# Mutating a nanobody against a PadR family regulator

The surface this nanobody covers lies on a PadR family transcriptional regulator from Nostocaceae, possibly one domain of the full protein. It takes in a short loop, neighbouring strands and parts of two helices. Every structure and binding effect described here comes from computation, and none has been measured.

Target sequence: MAKHQFLLSSLEQDLLTLLRSHNGFYGLEILNVINQVRSKYKIKLLTCGSLYTTLGRMETQNFITSISSKTEKTPRRRYYTISQSGEEALKLIEEYRDRLASWSK

Starting nanobody: EVQLQESGGGLVQAGGSLRLSCAASGSTVSSNNFGWYRQAPGKQREVVAVITSSGITEYVDSVKGRFTISRDNAKNTVYLQMNSLKPEDTAVYYCNVPVNRRTGRIEWGKGTLVTVSS

Folding the sequences together gives this model.
């Protein structure tokens, strides 16, 4: 069973946030959405290679799941959704940040 | 407030069929993706099928060719036709719909139990 990774990268947190708020996206849709948002904040655009490397790692860690059409040997596209473990990982990060924000002596 | 109500679950023998319905209220669903998920005892909830806002459908490999997701936007209702049911399909089935809220949370239904006996 995959264990919770407490320190997610900024991109991993963005991906989980996006996928938690929707019932999934194809990979190119994820790229387009993130880059539209990044462009508004003048943040360096995400490359296709970096995105798919990160999605692959997150799927191996069971934070996300993908679905593909199997009409050929190689799937045409993958549709990515957040897993329950990914939801829990993001919730823990948010709780940690909330505890920092509400800290008082 | 969005509310989701799944129905159509029950006990069925292997090889049988069931049709699940998920009626949504309090939300406009025409621009959203819908999903059916299931959770077997002792397992994490897993995606079963998705229908995109444009009507494209996607299925987990274990149900391809047996399950069909469909949507009636006028009724705010999503369906899952389940044919050739197997004991491993036994689970509580959930639908969800994304909601456009400040938190961006997905709303989940309460679930409907499907039991497939061998």
């Amino acid at each position: 069973m995959a264990k919770h990774q407490f320190l997610l990268s900024s991109l991993e947190q963005d991906l989980l946030t996006l996928l938690r708020s929707h019932n999934g996206f194809y990979g190119l849709e994820i790229l387009n959405v993130i880059n539209q948002v990044r462009s508004k904040y003048k943040i360096k655009l995400l490359t296709c290679g970096s995105l798919y490397t990160t999605l692959g790692r997150m799927e191996t860690q069971n934070f996300i799941t993908s679905i593909s059409s199997k009409t050929e040997k190689t799937p045409r596209r993958r549709y990515y959704t957040i897993s329950q473990s990914g939801e829990e990982a993001l919730k823990l990060i948010e709780e940690y940040r909330d505890r920092l924000a509400s800290w008082s002596k | 407030e969005v509310q989701l109500q799944e129905s159509g679950g029950g006990l069925v023998q292997a090889g049988g069929s069931l049709r699940l319905s998920c009626a949504a209220s309090g939300s406009t669903v025409s621009s959203n993706n819908f999903g059916w998920y299931r959770q077997a005892p002792g397992k994490q909830r897993e995606v079963v099928a998705v229908i995109t806002s444009s009507g494209i459908t996607e299925y987990v490999d274990s149900v391809k060719g047996r399950f069909t997701i469909s949507r009636d936007n006028a009724k705010n209702t999503v369906y899952l036709q389940m044919n050739s049911l197997k004991p491993e399909d036994t689970a509580v089935y959930y639908c969800n719909v994304p909601v456009n809220r400040r938190t961006g949370r997905i709303e989940w239904g309460k679930g409907t139990l499907v039991t497939v006996s061998s």

Numbering runs sequentially along each chain, without an antibody scheme. At the outset, the binder's framework meets target Gln84, Ser85 and Glu87, while its binding loops, CDR1 to CDR3, reach the region around target Asn23 and Tyr79. All mutations are in the binder, and each variant is compared with its parent, the best design so far.

## Asparagine 33 to valine, phenylalanine 34 to aspartate, isoleucine 106 to leucine

In CDR1, Asn33 hydrogen-bonds to target Asn23, Gly24 and Tyr79, and Phe34 grazes target Asn23. In CDR3, Ile106 rests against target Arg20. What follows from replacing all three?

The variant is predicted to bind far worse, with no reliable placement on the target. Valine cannot make side-chain hydrogen bonds, a plausible cost, though the mutations cannot be judged separately.

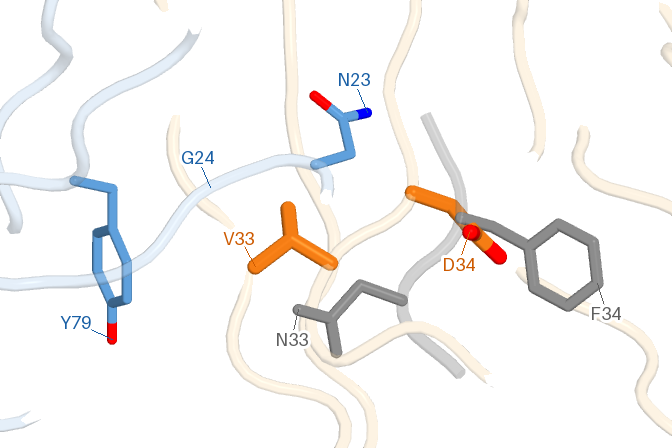
Asparagine 33 to valine and phenylalanine 34 to aspartate, with old side chains gray, new ones orange, and target Asn23, Gly24 and Tyr79 blue. These views use one predicted model apiece and draw its polar contacts as dashes; only those that persist from model to model count as bonds in the text.

## Phenylalanine 34 to serine, valine 97 to threonine

Phe34 and CDR3's Val97 only brush target Asn23. Can small hydroxyl-bearing side chains stand in?

Predicted binding is much worse, and the model finds no convincing complex. Such faint contacts do not explain this; the hydrophobic originals may support the nanobody's own loops.

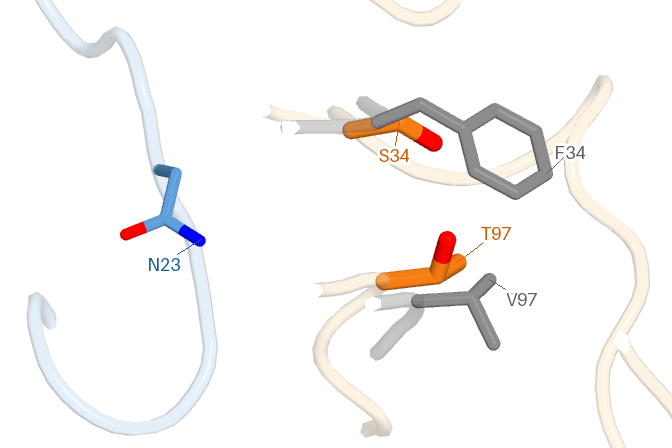
Phenylalanine 34 to serine and valine 97 to threonine, beside target Asn23.

## Valine 97 to tyrosine, glycine 104 to tyrosine

Val97 lies at the edge of target Asn23, and Gly104 skims target Arg20 and Ser21. What do two aromatic rings do in CDR3?

This variant is also predicted to bind far worse, and its position is uncertain. The rings may crowd the loop, or it may need glycine's backbone freedom.

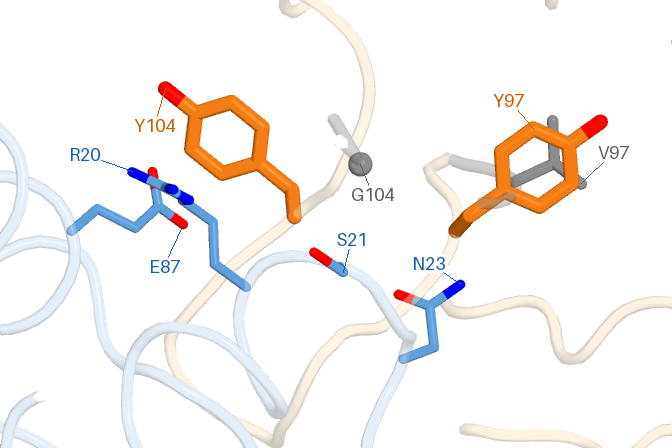
Valine 97 to tyrosine and glycine 104 to tyrosine, laid onto the parent's pose near target Arg20, Ser21 and Asn23.

## Asparagine 96 to lysine, proline 98 to tyrosine

In CDR3, Asn96 hydrogen-bonds to target Asn23, and Pro98 leans on target His22. How do longer side chains fare?

Much worse binding is predicted, without a dependable docking position. Lysine cannot reproduce an amide's pairing, and losing proline may loosen the loop.

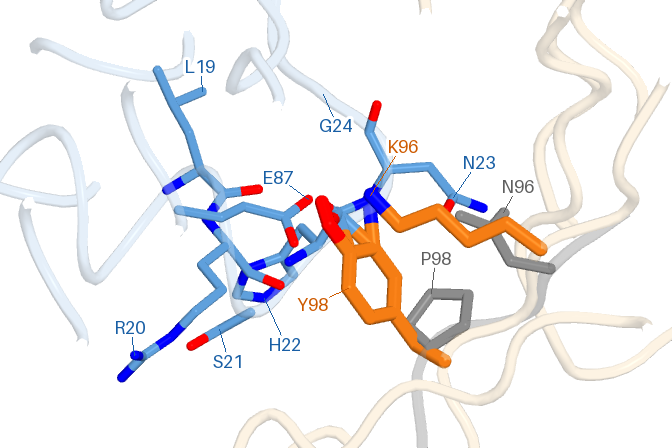
Asparagine 96 to lysine and proline 98 to tyrosine, around target His22 and Asn23.

## Isoleucine 56 to threonine, tyrosine 59 to aspartate

In CDR2, Ile56 has slight contact with target Tyr26 and Arg77, and Tyr59 with target Ile67. What if both become smaller and more polar?

The variant is predicted to bind better and becomes the parent. Both positions remain peripheral, with Asp59 now also near target Lys70. Elsewhere, binder Val47, Lys64 and Pro98 gain packing against target Thr65, Lys70 and Asn23, respectively. Charge attraction to the lysine may help, but neither mutation is tested alone.

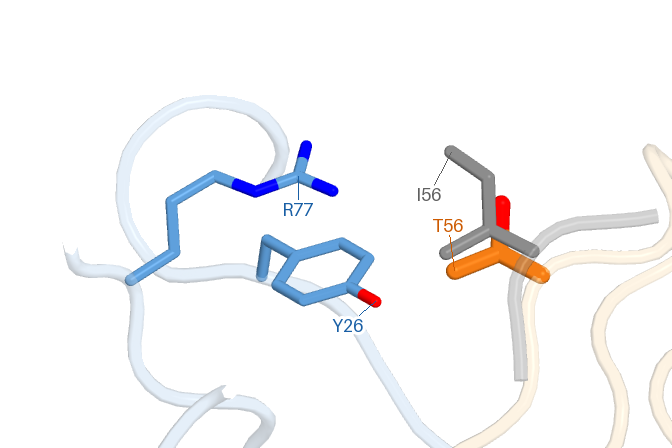
Isoleucine 56 to threonine, beside target Tyr26 and Arg77.

## Phenylalanine 34 to isoleucine, arginine 101 to glutamate

Phe34 grazes target Asn23, while CDR3's Arg101 packs against and hydrogen-bonds to target Ser21 and His22. What comes of removing the ring and reversing the charge?

Binding is predicted to be far worse, and no trustworthy arrangement emerges. Glutamate lacks arginine's reach and donor groups, although the missing ring could equally be responsible.

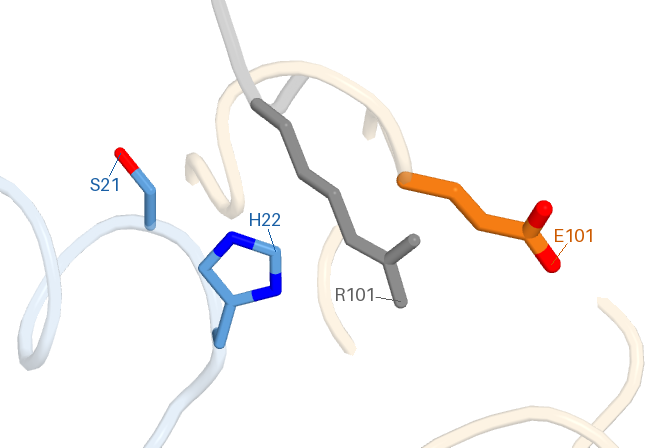
Arginine 101 to glutamate, laid onto the parent's pose by target Ser21 and His22.

## Threonine 56 to methionine, proline 98 to histidine

Thr56 hardly reaches target Tyr26 and Arg77, whereas Pro98 sits against target Ser21, His22 and Asn23. How does extra bulk affect them?

The model predicts much worse binding and cannot place the variant reliably. Proline's close fit to the target loop makes its loss the likelier cause.

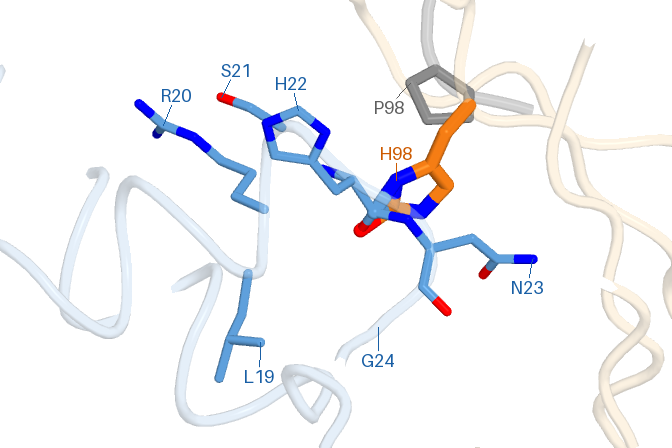
Proline 98 to histidine, against target Ser21, His22 and Asn23.

## Glycine 35 to tryptophan, aspartate 59 to valine, glycine 104 to lysine

All three touch the target lightly: CDR1's Gly35 at Asn23, Asp59 at Ile67 and Lys70, and Gly104 at Arg20 and Ser21. Is there room for these replacements?

The variant is predicted to bind far worse, with no credible complex. Tryptophan may overfill the space by target Asn23, and lysine may be repelled by target Arg20.

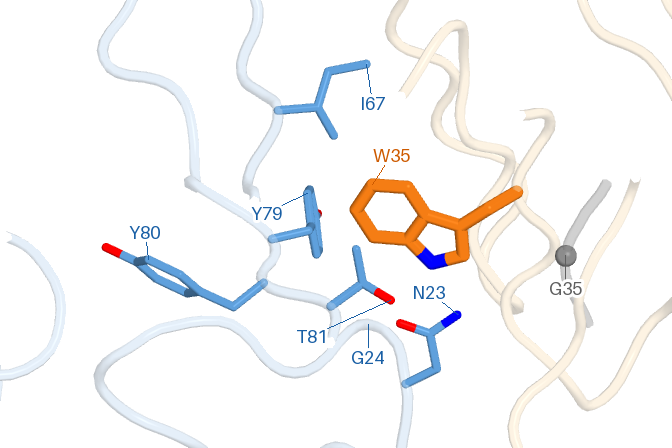
Glycine 35 to tryptophan, near target Asn23, Ile67 and Tyr79.

## Serine 54 to aspartate, threonine 57 to glutamate, glutamate 58 to alanine

Ser54 and Thr57 make no lasting target contact. Glu58 hydrogen-bonds to target Tyr26 and packs against it, Ser69 and Tyr79. What does rearranging CDR2's charges do?

Better binding is predicted, and all three mutations carry forward. Glu57 forms a salt bridge and a backbone-to-backbone hydrogen bond with target Lys70. Ala58 nestles against target Ile67 and Tyr79, while Asp54 stays out of contact. Binder Asn33 gives up its bond to target Tyr79 but engages target Asn23 more closely. The small alanine may let CDR2 settle along the target strand as Glu57 anchors it.

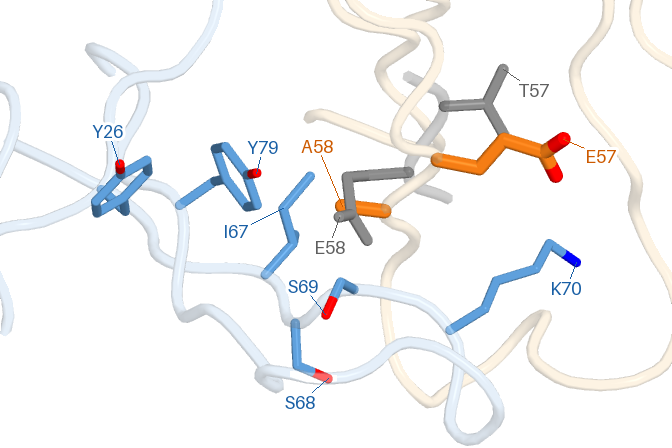
Threonine 57 to glutamate and glutamate 58 to alanine, with target Ile67, Lys70 and Tyr79.

## Valine 97 to isoleucine, proline 98 to isoleucine

In this parent, Val97 just reaches target Asn23, and Pro98 skims target Ser21 through Asn23. What do two isoleucines offer?

They are predicted to make binding far worse. Ile97 has no steady contact, Ile98 packs against target Ser21 and His22, and binder Gly104 loses its backbone hydrogen bond to target Ser21. A distorted CDR3 may outweigh both the added packing and a new bond from binder Gln44 to target Asn62.

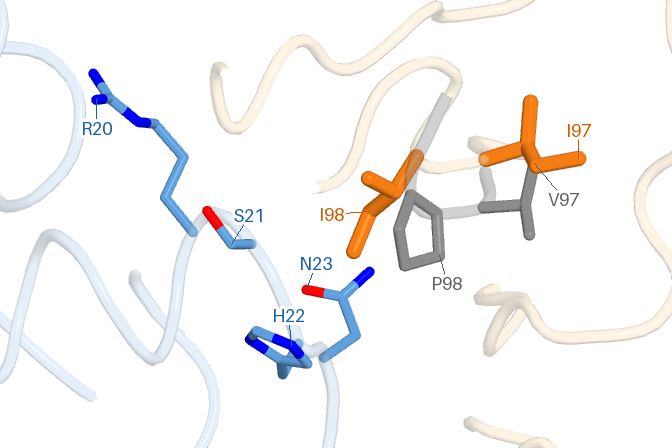
Valine 97 to isoleucine and proline 98 to isoleucine, beside target Ser21, His22 and Asn23.

## Alanine 58 to serine, arginine 105 to isoleucine

Ala58 contacts target Ile67 and Tyr79. CDR3's Arg105 forms a salt bridge with target Glu94 but sits near the like charge of target Arg20. How does the trade work out?

The variant is predicted to bind worse. Ser58 hydrogen-bonds to the backbone of target Ser69 but leaves Tyr79, and Ile105 only brushes target Arg20. The lost packing and salt bridge may cost more than the new bond and relieved repulsion return.

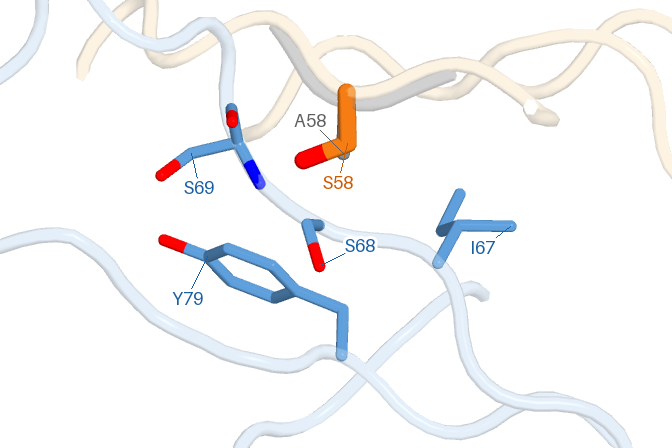
Alanine 58 to serine, among target Ile67, Ser69 and Tyr79.

## Glycine 35 to aspartate, aspartate 59 to valine, valine 97 to threonine

Gly35 and Val97 border target Asn23, and Asp59 now pairs its backbone with that of target Ser68. What happens when their polarities change?

Predicted binding is much worse, with no well-defined placement. Both replacements of Gly35 accompany this outcome, suggesting little room there, but both come with Val59 and another mutation.

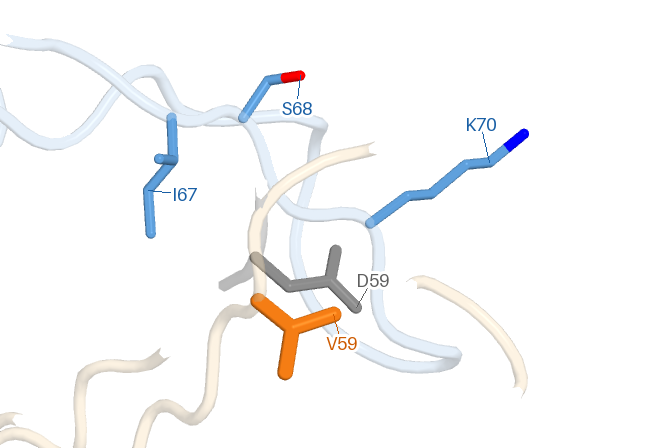
Aspartate 59 to valine, near target Ile67, Ser68 and Lys70.

## Phenylalanine 34 to tryptophan, asparagine 100 to aspartate

Phe34 still only grazes target Asn23, and CDR3's Asn100 has no persistent contact. Do a larger ring and an added charge matter?

The pair is predicted to bind better, giving a new parent. The contacts are essentially unchanged and do not explain the gain. Tryptophan might brace the binder internally, consistent with the poor showing of nonaromatic residues here, but Asp100 may contribute.

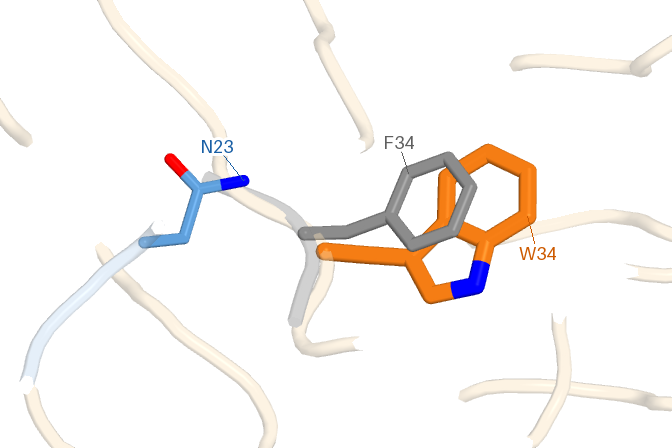
Phenylalanine 34 to tryptophan, beside target Asn23.

## Glutamate 57 to threonine, aspartate 59 to tyrosine

Glu57 holds target Lys70 through charge and backbone, and Asp59 bonds to the backbone of target Ser68. What does restoring the starting residues do?

The reversion is predicted to bind worse. Thr57 loses both links to target Lys70. Tyr59 keeps its backbone bond and packs against that lysine, but binder Lys64 loses its bond to target Ser68. This suggests that negative charge suits this stretch.

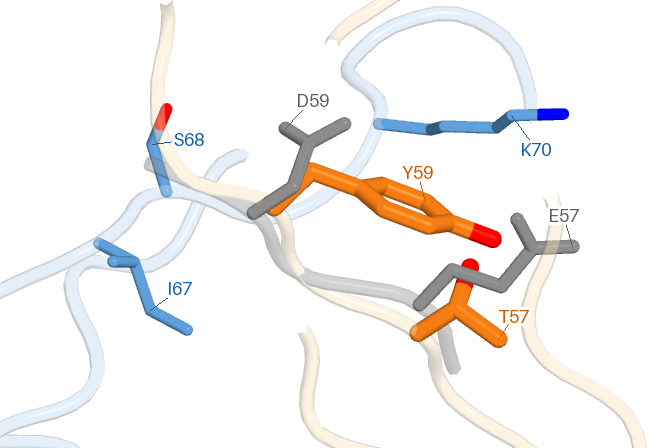
Glutamate 57 to threonine and aspartate 59 to tyrosine, with target Ser68 and Lys70.

## Alanine 58 to leucine, aspartate 59 to leucine, asparagine 96 to serine

Ala58 lies against target Ile67, Ser69 and Tyr79, Asp59 pairs with target Ser68, and Asn96 bonds to target Asn23 through backbone and side chain. How do two leucines and a serine compare?

Worse binding is predicted. The leucines add packing with target Ser68 and Lys70, but binder Thr56 leaves target Tyr79, and Ser96 loses the bonds to target Asn23. Serine is probably too short to replace the amide.

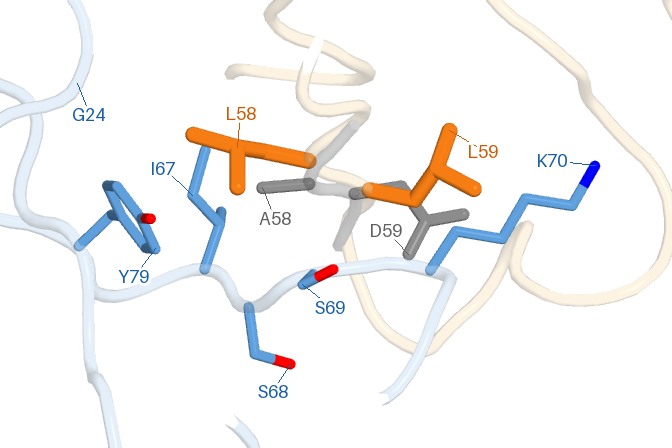
Alanine 58 to leucine and aspartate 59 to leucine, along target Ile67, Ser68, Lys70 and Tyr79.

## Tryptophan 34 to phenylalanine, asparagine 96 to aspartate, glycine 104 to leucine

Trp34 brushes target Asn23, Asn96 hydrogen-bonds to it, and Gly104's backbone bonds to target Ser21. What is the combined effect?

This variant is predicted to bind worse. Phe34 remains marginal, and Asp96 keeps only the backbone bond, perhaps because it lacks the amide's donor group. Leu104 loses steady contact, and binder Ile106 slips off target Ser21, suggesting that CDR3 shifts.

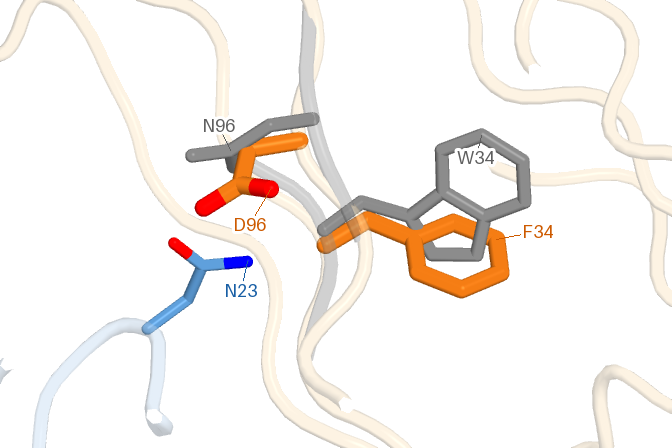
Tryptophan 34 to phenylalanine and asparagine 96 to aspartate, beside target Asn23.

## Valine 50 to threonine, glutamate 57 to tryptophan

CDR2's Val50 packs between target Asn23 and Ile67, while Glu57 grips target Lys70. Can a hydroxyl and a large ring serve instead?

The prediction is for far worse binding. Thr50 retains the packing and Trp57 the backbone bond, but the salt bridge disappears. Binder Asn33 also loses its bonds to the backbone of target Asn23 and Gly24, and binder Thr52 leaves target Tyr79, so the disturbance appears to spread.

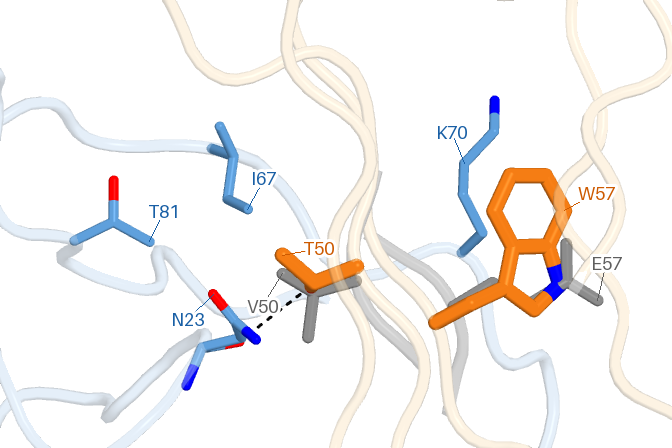
Valine 50 to threonine and glutamate 57 to tryptophan, with target Asn23, Ile67 and Lys70.

## Valine 50 to asparagine, aspartate 59 to valine, asparagine 96 to glutamine

Val50 touches target Asn23 and Ile67, Asp59 pairs with target Ser68, and Asn96 bonds to target Asn23. How does this combination fare?

It is predicted to bind much worse. Asn50 bonds to the backbone of target Asn23 but abandons Ile67. Val59 and Gln96 keep their hydrogen bonds, yet binder Lys64 and Gly104 lose theirs to target Ser68 and Ser21. Position 50 may need a nonpolar group, and the longer glutamine may displace CDR3.

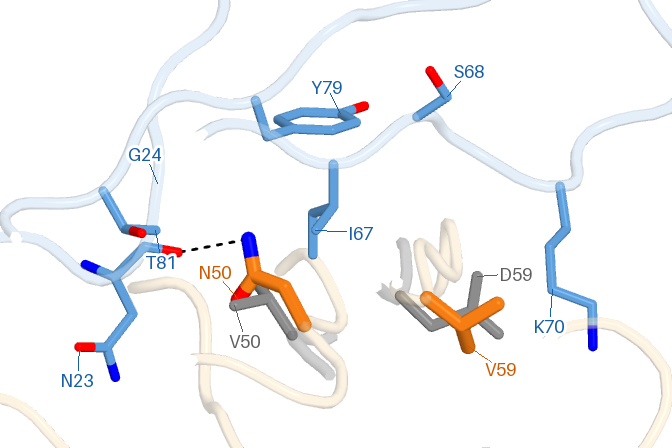
Valine 50 to asparagine and aspartate 59 to valine, near target Asn23, Ile67, Ser68 and Lys70.

## Asparagine 33 to aspartate, proline 98 to alanine, isoleucine 106 to tyrosine

Asn33 bonds to target Asn23 and Gly24, Pro98 skims the same loop, and Ile106 rests on target Ser21 and His22. What does this remodelling achieve?

Far worse binding is predicted. Tyr106 hydrogen-bonds to the backbone of target Ser21 through Asn23, but Asp33 loses target Gly24, Ala98 loses contact, and binder Asn96 and Gly104 lose their backbone bonds. The new links apparently come at the expense of the existing network.

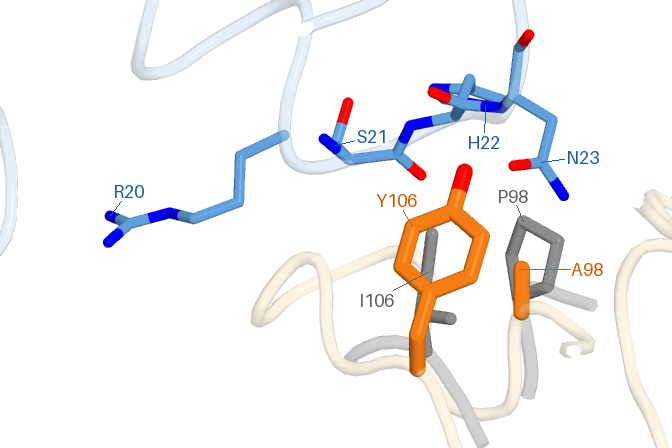
Proline 98 to alanine and isoleucine 106 to tyrosine, along target Ser21, His22 and Asn23.

## What this target wants from a binder

The best design carries Trp34, Asp54, Thr56, Glu57, Ala58, Asp59 and Asp100. It is predicted to bind far better than the start, with a confidently modelled interface.

Final nanobody: EVQLQESGGGLVQAGGSLRLSCAASGSTVSSNNWGWYRQAPGKQREVVAVITSDGTEADVDSVKGRFTISRDNAKNTVYLQMNSLKPEDTAVYYCNVPVDRRTGRIEWGKGTLVTVSS

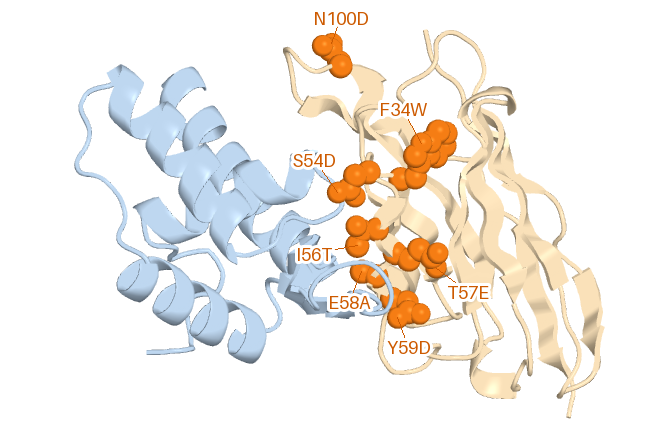
The final complex, with the target pale blue, the binder pale orange, and side chains that differ from the start as orange spheres.

Because the mutations come in groups, preferences at single positions are inferences. Around target Asn23, the predictions favor short, neutral amides at binder positions 33 and 96, supported by Tyr37. They also favor an aromatic residue at 34, glycines at 35 and 104, and an intact Val97 and Pro98, which probably shape the loops.

Along target Ile67 to Lys70 and Tyr79, they favor nonpolar Val50, small Ala58 and acidic residues at 57 and 59, whose backbones pair with the target's. Binder Gln44 and Arg45 hold target Gln84, Ser85 and Glu87, and binder Val47 and Lys64 meet the strand, though no variant tests these framework residues.

The predictions argue against crowding the Asn23 loop, making position 50 polar, or giving up the salt bridge to target Lys70. Extra contacts tend to bring no predicted benefit when existing backbone hydrogen bonds are lost with them.